Mutating a minibinder against a bacterial protein tyrosine phosphatase

The target was a Halomonadaceae protein tyrosine phosphatase, or possibly one domain of it: MFDSILVVCSGNLCRSPVATALLQVRLPGRVIRSAGLSANLQEGLGVASTARELAEADGLNVQHHRSRSLRREWLENVDLVLVMTESQRLAIGDMAPEATGRTFLFGRWLEGGGPQGVEIPDPYRKSRESYIHVHRLLVNAADEWQRKITL

The starting binder had 84 residues: NEEKERLLKEVKEVVENEEKMSEEEVKEFMKDFIRRIFYDAQNAIEFYSKLKKKTLIEILKFTLEHGRMPDEDELDKIIEEYNN

Modelled complex:
Amino acid sequence: MFDSILVVCSGNLCRSPVATALLQVRLPGRVIRSAGLSANLQEGLGVASTARELAEADGLNVQHHRSRSLRREWLENVDLVLVMTESQRLAIGDMAPEATGRTFLFGRWLEGGGPQGVEIPDPYRKSRESYIHVHRLLVNAADEWQRKITL
Amino acid sequence: NEEKERLLKEVKEVVENEEKMSEEEVKEFMKDFIRRIFYDAQNAIEFYSKLKKKTLIEILKFTLEHGRMPDEDELDKIIEEYNN
Repeated sequence: MFDSILVVCSGNLCRSPVATALLQVRLPGRVIRSAGLSANLQEGLGVASTARELAEADGLNVQHHRSRSLRREWLENVDLVLVMTESQRLAIGDMAPEATGRTFLFGRWLEGGGPQGVEIPDPYRKSRESYIHVHRLLVNAADEWQRKITL
Repeated sequence: NEEKERLLKEVKEVVENEEKMSEEEVKEFMKDFIRRIFYDAQNAIEFYSKLKKKTLIEILKFTLEHGRMPDEDELDKIIEEYNN
């Protein structure tokens, strides 16, 4: 019964906006939003162009996304916080220790990862193939979250 | 935003003193700056470390003028124009 979900990555440009769109399609009726741990001098930017192209080819609409820095207050009343890497999970715990029990990797249910799940790598300024790999991980992870939440 | 204002003040100092700075000094500033902007900066550091001093200075001038880093399209334009 997770009605509010906050998806976090580093810059809110390559991973969390696409993950959010994937979840919004799969979990209608929930409030799903995104932020970046470090969007300081990078606020107000759209999804990175390669990530946007892959999302649009998958039928997602991310054109209105504008990057933003995570504020601690946003962690207080969300049911789930979903992050891309273990380092990001620990950063959320440092910022808001009370959120630790509801903070998980976006790739938590994917096979082949450690105890916390599969980390979703940062494709920033890497090849198109890296973006394709990340997009596939995001799709598969969103499918698993849909299955877990709607059971 | 005190962190944003502090970062922009540092950028201003580099831009104003760039003629007195070596390429290595500008690259070292940029590396430290990127670490403070990106939570997980490794890819960004690798990318920016390949740019020439002139290009890095133009990126910093953009940042000072706009109060934000260039987006990917803006960055690509700066690189195309200045990273020769």

The site was mostly loops. The target presented Leu41 and Leu45 in one stretch, a largely polar region around Ser10, Arg15, Ser87 and Gln88, and a loop from Asp122 to Lys126 carrying Tyr124 and Arg125. All structures and outcomes here were computed, not measured.

The first design made E72D in binder helix 5, where the glutamate lay against target Ala48 and hydrogen-bonded to Ser49. With E72D in place, predicted binding was stronger than at the start, and this became the running best. The aspartate kept those contacts and added a salt bridge to target Arg125, which binder Leu75 now also touched. The shorter side chain probably placed its charge better.

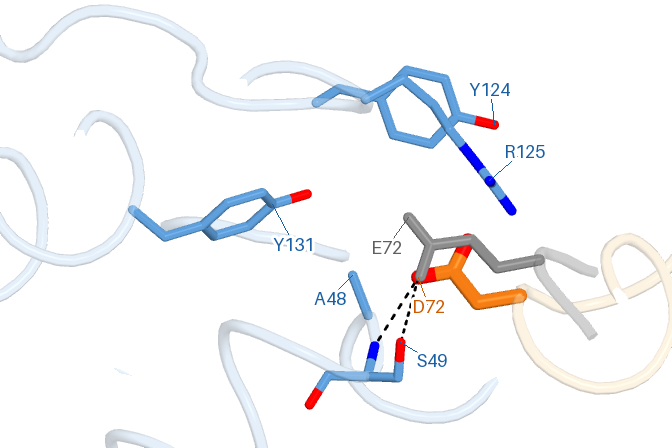
E72D near target Ala48, Ser49 and Arg125, with the old side chain gray, the new one orange and target residues blue. Only one of the repeated predictions is pictured each time, with dashes for its possible hydrogen bonds; the text follows the consensus of the predictions, so the two can differ.

N43F replaced a helix 3 asparagine that hydrogen-bonded to the target backbone at Asp122 and Tyr124 and rested on Lys126. Under this variant, interaction was predicted to be strongly disfavoured. The ring lay against target Arg125 and Lys126, but binder Glu46 lost its salt bridge. Packing apparently could not replace the amide's hydrogen bonds.

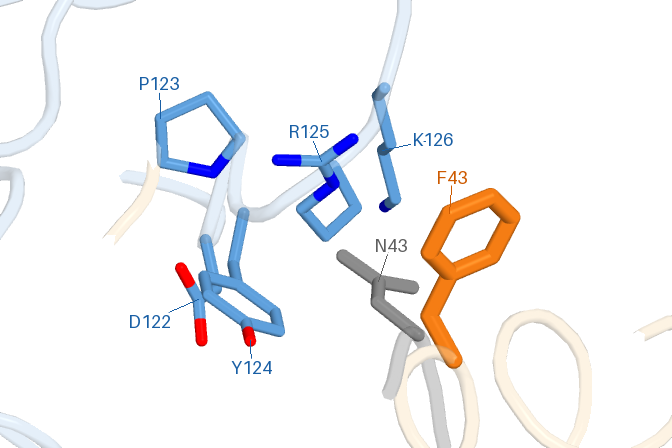
N43F beside the target loop from Asp122 to Lys126.

L7D and D40P changed a helix 1 leucine touching target Leu41 and a loop aspartate with a backbone hydrogen bond to target Ser10. The pair was a large computed regression from the running best, and no reliable binding mode emerged. A charge against leucine or proline's constraint on the backbone could each have been responsible.

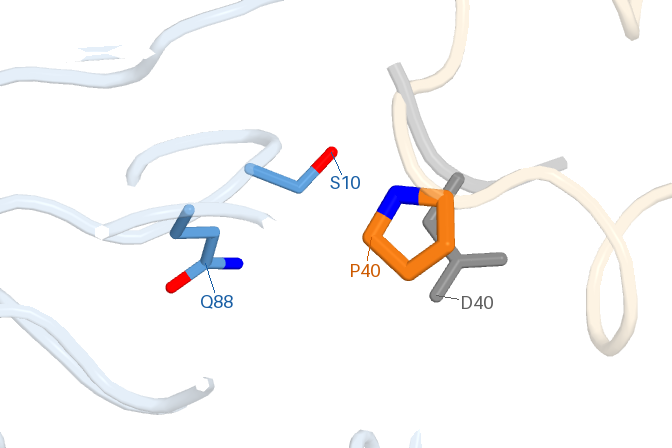
D40P with target Ser10 and Gln88.

I37K and F38W altered the end of helix 2 and the following loop, where the isoleucine touched target Asn40 and the phenylalanine touched target Gln42 and Tyr124. When both were made, modelled recognition deteriorated sharply. The lysine hydrogen-bonded to target Gln42 and the tryptophan to target Ser10, but binder Tyr39 and Asp40 lost contacts with that serine. The new bonds may have come at the expense of the loop's fit.

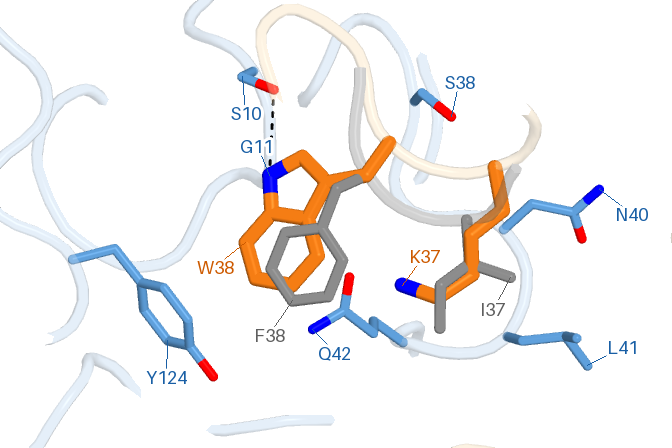
I37K and F38W among target Ser10, Ser38, Gln42 and Tyr124.

N1D and Y39F changed the binder's first residue, which had no stable contact, and a loop tyrosine lying against target Ser10, Leu37 and Ala91. The predicted outcome was essentially no change in affinity, and neither was kept. Asp1 grazed target Asn40, while the phenylalanine retained the tyrosine's packing and added target Ser87 and Gln88, suggesting that the ring mattered more than its hydroxyl.

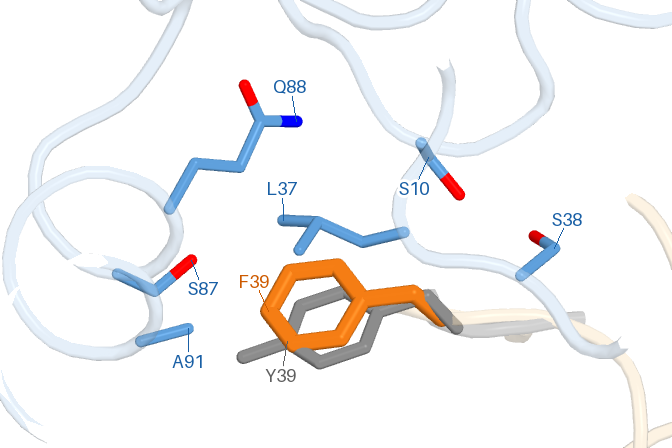
Y39F with target Ser10, Leu37, Ser87, Gln88 and Ala91.

K77E reversed a helix 5 charge that had no lasting target partner. For this variant, predicted binding persisted about unchanged, and the lysine stayed. The glutamate found no partner either, which probably explains the indifference.

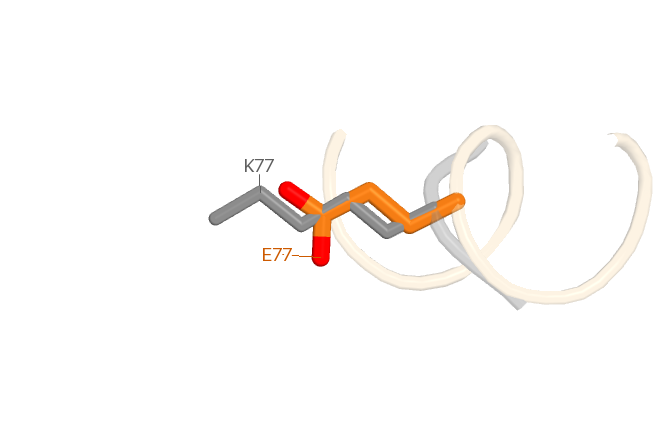
K77E, with no target residue near enough to draw.

I37V and D40T replaced the binder residues contacting target Asn40 and Ser10, respectively. With both in place, predicted binding was far weaker than for the running best. The valine settled against target Leu41 and Gln42, but the threonine only brushed Ser10 and Ser87, without the backbone hydrogen bond. Losing that bond or the carboxylate may have hurt, though the valine could have contributed.

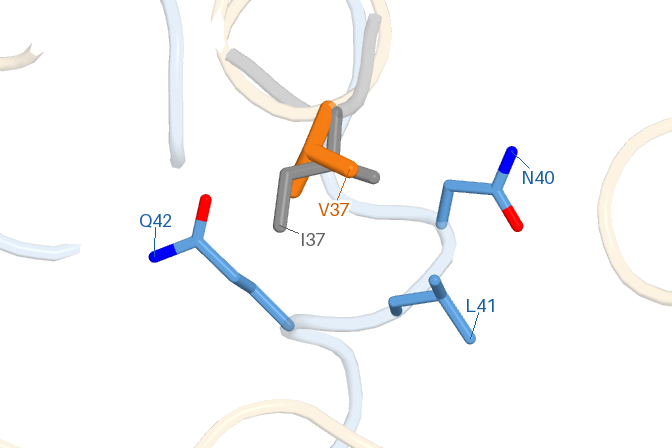
I37V beside target Asn40, Leu41 and Gln42.

N43L and D73E changed the asparagine bonded to the target's Asp122 and Tyr124 backbone, and a helix 5 aspartate paired with target Arg52. Interaction under this variant was computed to be heavily disfavoured. The glutamate kept its salt bridge, whereas the leucine met the target loop without hydrogen bonds and binder Glu46 again parted from target Lys126. The resemblance to N43F made the leucine the likelier cause, without isolating it.

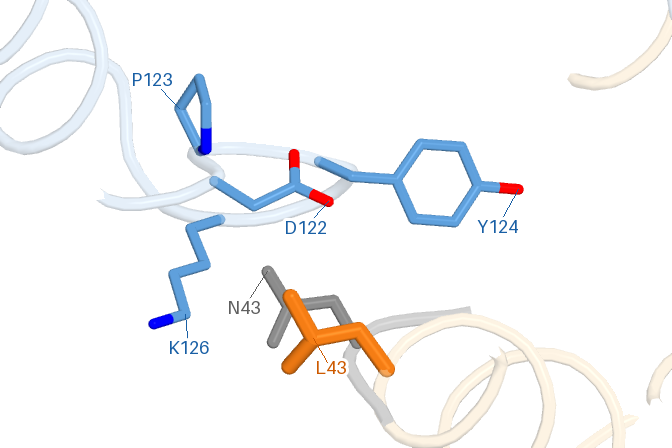
N43L with target Asp122, Pro123, Tyr124 and Lys126.

E13K and P70V changed a helix 1 glutamate with no stable contact and a loop proline that grazed target Leu45. This design was a predicted improvement and became the running best. Neither new side chain gained a contact, but binder Ile37 and Tyr39 formed backbone hydrogen bonds with target Ala39 and Ser38, respectively. Any benefit seemed indirect and could not be assigned to either mutation.

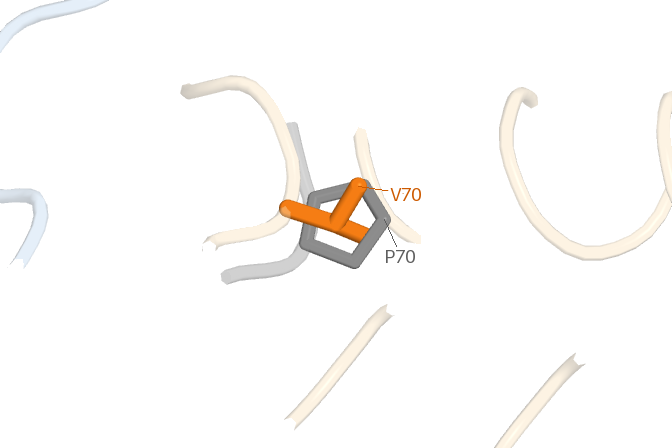
P70V, with no target residue within drawing distance.

D40E and D72Y came next. Binder Asp40 contacted target Ser10 and Gln88, while binder Asp72 engaged target Ala48, Ser49 and Arg125. Once both were made, modelled recognition improved, and both were carried forward. The longer glutamate reached target Arg15 for a salt bridge, despite approaching the like charge of Asp122. The tyrosine gave up the Ser49 bonds and Arg125 salt bridge, but lay against target Ala48, Tyr124 and Arg125 and hydrogen-bonded to Tyr131 and the Arg125 backbone. Extra reach, broader packing or both could explain the gain.

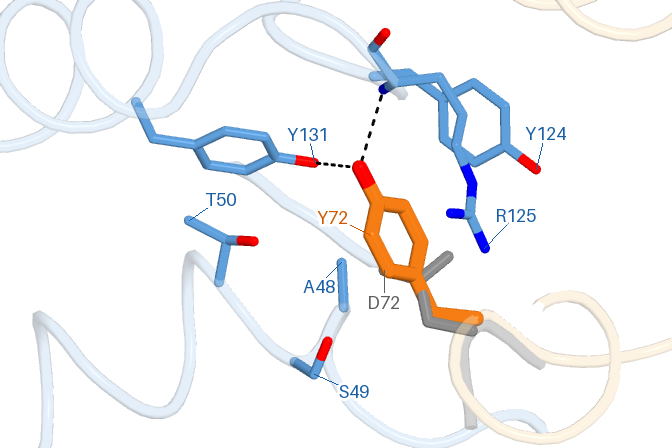
D72Y among target Ala48, Ser49, Tyr124, Arg125 and Tyr131.

V70Y and D71S changed two loop residues by target Leu45, the valine skimming it and the aspartate resting on it. The prediction was a large loss of affinity. Both replacements made only glancing contact there, and binder Glu40 lost its hold on target Ser10 and Arg15, hinting at a shift that spread across the interface.

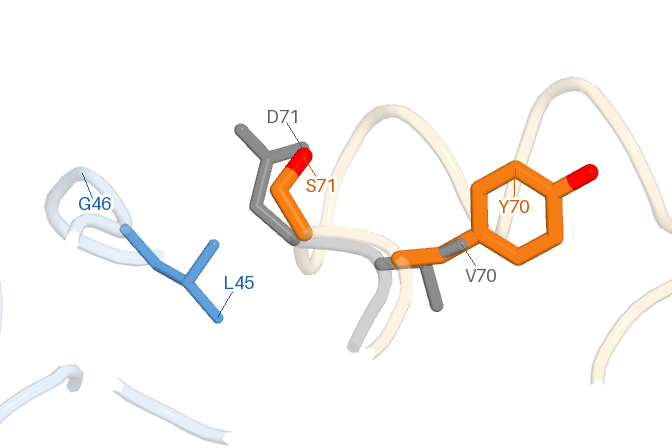
V70Y and D71S near target Leu45 and Gly46.

Y48L replaced a helix 3 tyrosine that lightly touched target Tyr124. For this variant, binding was expected to deteriorate. The leucine had no persistent contact, and nothing else changed. So small a difference did not clearly explain the loss.

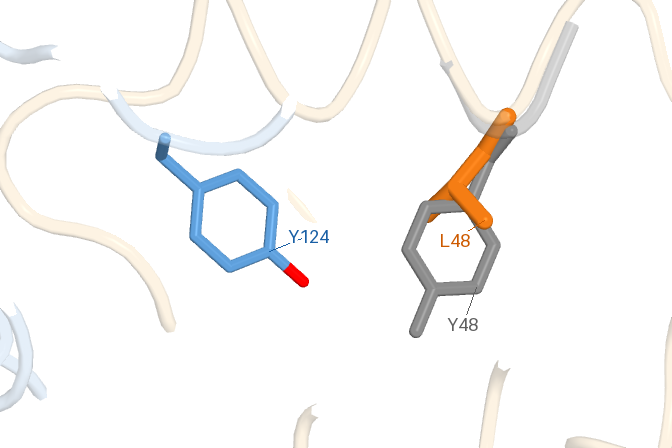
Y48L with target Tyr124.

I37Y replaced the isoleucine that now sat against target Ala39, Leu41 and Gln42. With I37Y in place, computed binding was weaker than for the running best. The backbone bond to target Ala39 survived, but packing on that residue was lost, as was binder Leu8's contact with target Leu41. The ring was probably too bulky for this cluster.

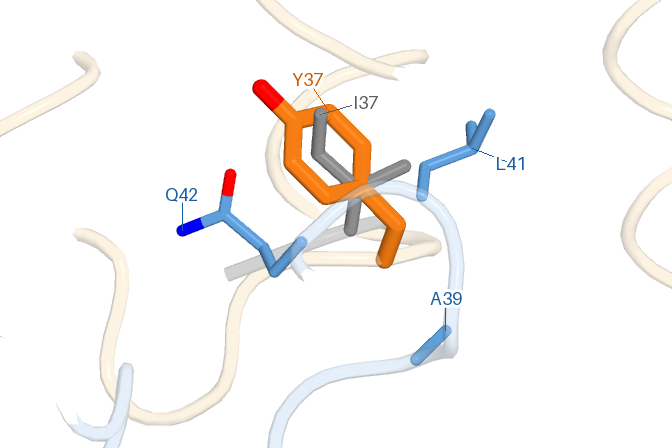
I37Y beside target Ala39, Leu41 and Gln42.

E40V replaced the glutamate engaging target Ser10, Arg15 and Gln88. Under E40V, interaction was predicted to be strongly disfavoured. The valine merely grazed target Ser10 and Ser87, much as threonine had. A short, branched, uncharged side chain seemed poorly suited to this polar region.

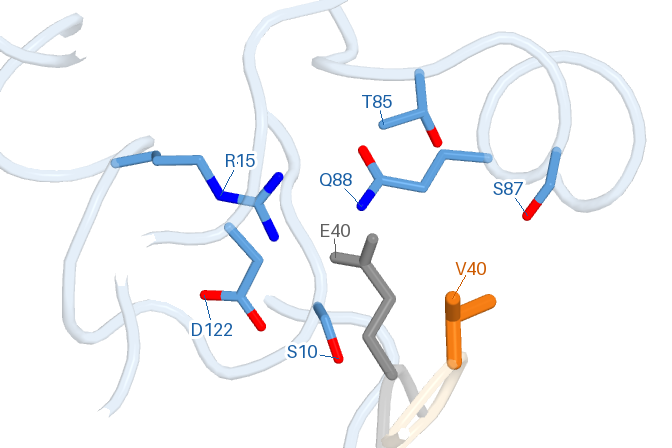
E40V among target Ser10, Arg15, Ser87, Gln88 and Asp122.

E46V and D76E changed acids in helices 3 and 5 that paired with target Lys126 and Arg125, respectively. The design was a large predicted regression from the running best. The new glutamate still paired with Arg125, but the valine left Lys126, and binder Glu40 lost target Arg15. The broken salt bridges were a plausible cause, although the two mutations were not separated.

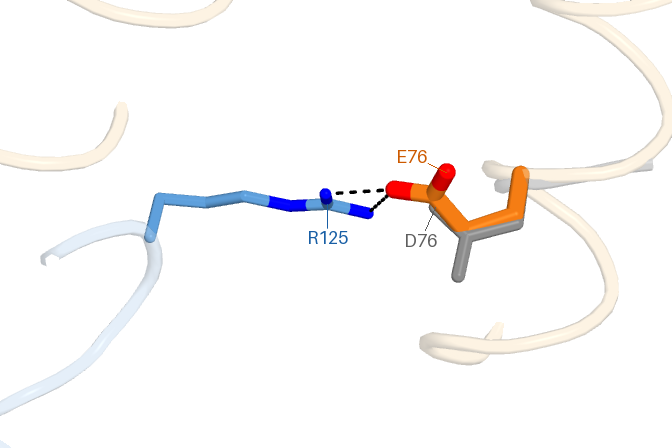
D76E with target Arg125.

R68Y replaced a loop arginine lying against target Leu45. When it was made, modelled recognition deteriorated severely. The tyrosine still rested on Leu45, and only binder Ile37's contact with target Gln42 disappeared, leaving the size of the drop unexplained.

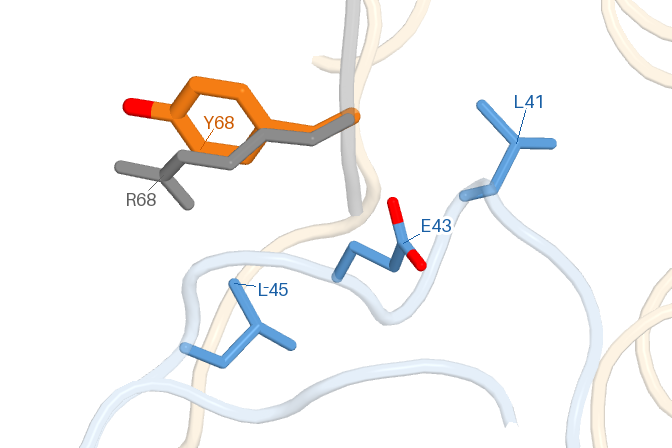
R68Y near target Leu41, Glu43 and Leu45.

N43K changed the asparagine that now bonded to the target's Asp122 backbone and touched Tyr124 and Lys126. The predicted outcome was a large loss of affinity, with no dependable pose to inspect. Lysine probably could not mimic the compact amide, and target Lys126 may have repelled it.

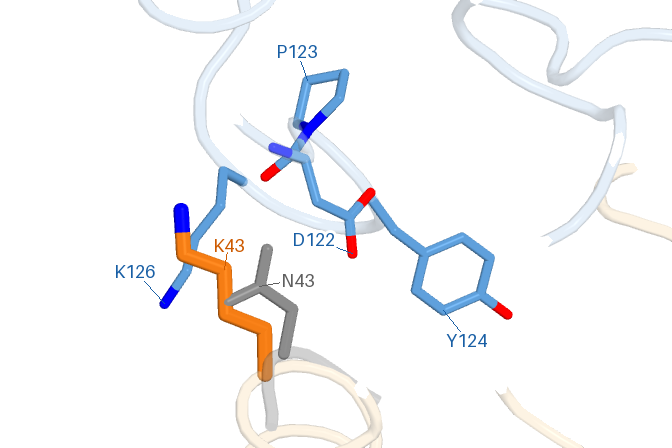
N43K laid onto the earlier design's pose, with target Asp122, Pro123, Tyr124 and Lys126.

Y72R replaced the tyrosine contacting target Ala48, Tyr124, Arg125 and Tyr131. For this variant, binding was expected to deteriorate greatly, and the binder could not be placed with confidence. A positive charge beside target Arg125 was a likely problem, since acids and tyrosine had been accommodated there.

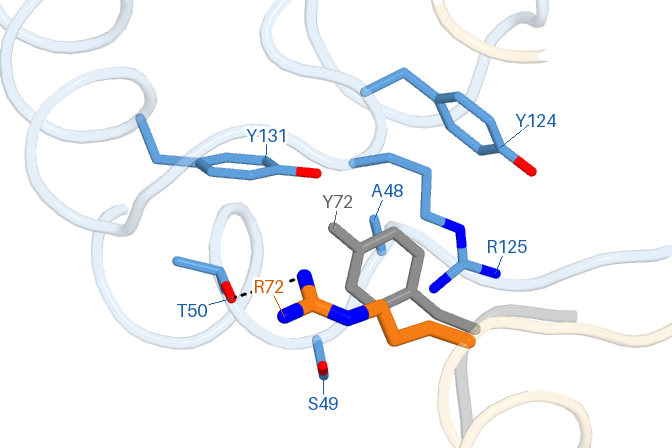
Y72R with target Ala48, Tyr124, Arg125 and Tyr131.

The best design overall carried E13K, D40E, P70V and E72Y, the last reached by way of aspartate. It had a confidently modelled interface and was predicted to bind far better than the start: NEEKERLLKEVKKVVENEEKMSEEEVKEFMKDFIRRIFYEAQNAIEFYSKLKKKTLIEILKFTLEHGRMVDYDELDKIIEEYNN

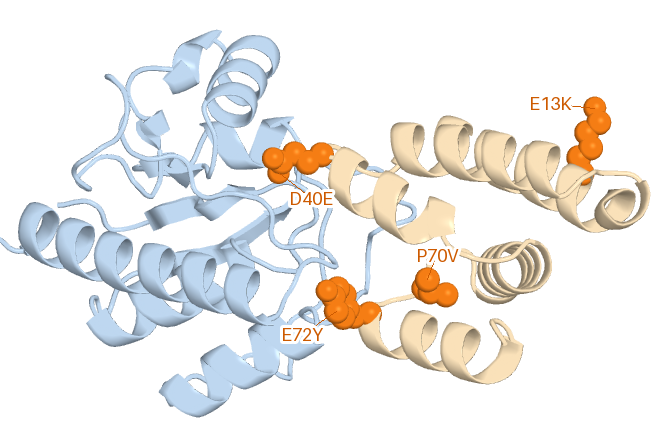
The final complex, with the target pale blue, the binder pale orange and side chains that differ from the start as orange spheres.

The predictions favoured a binder that surrounded target Leu41 with nonpolar side chains, here Leu7, Leu8, Phe33 and Ile37, and kept Phe38 and an aromatic ring at 39 in the adjoining loop. They favoured an acid at binder position 40, where glutamate could reach target Arg15, and asparagine at 43 to bond with the target backbone. At binder position 72, aspartate outperformed glutamate, and tyrosine together with Glu40 did better still. Binder acids at 46, 73 and 76 matched target Lys126, Arg52 and Arg125, while binder Arg68 and Asp71 covered target Leu45.

The predictions argued against hydrophobic or basic replacements at binder position 43, short uncharged residues at 40, a positive charge at 72, tyrosine at 37 or 68, and leucine at 48. Extra packing generally failed to pay when it cost the hydrogen bonds to the target's Asp122 loop.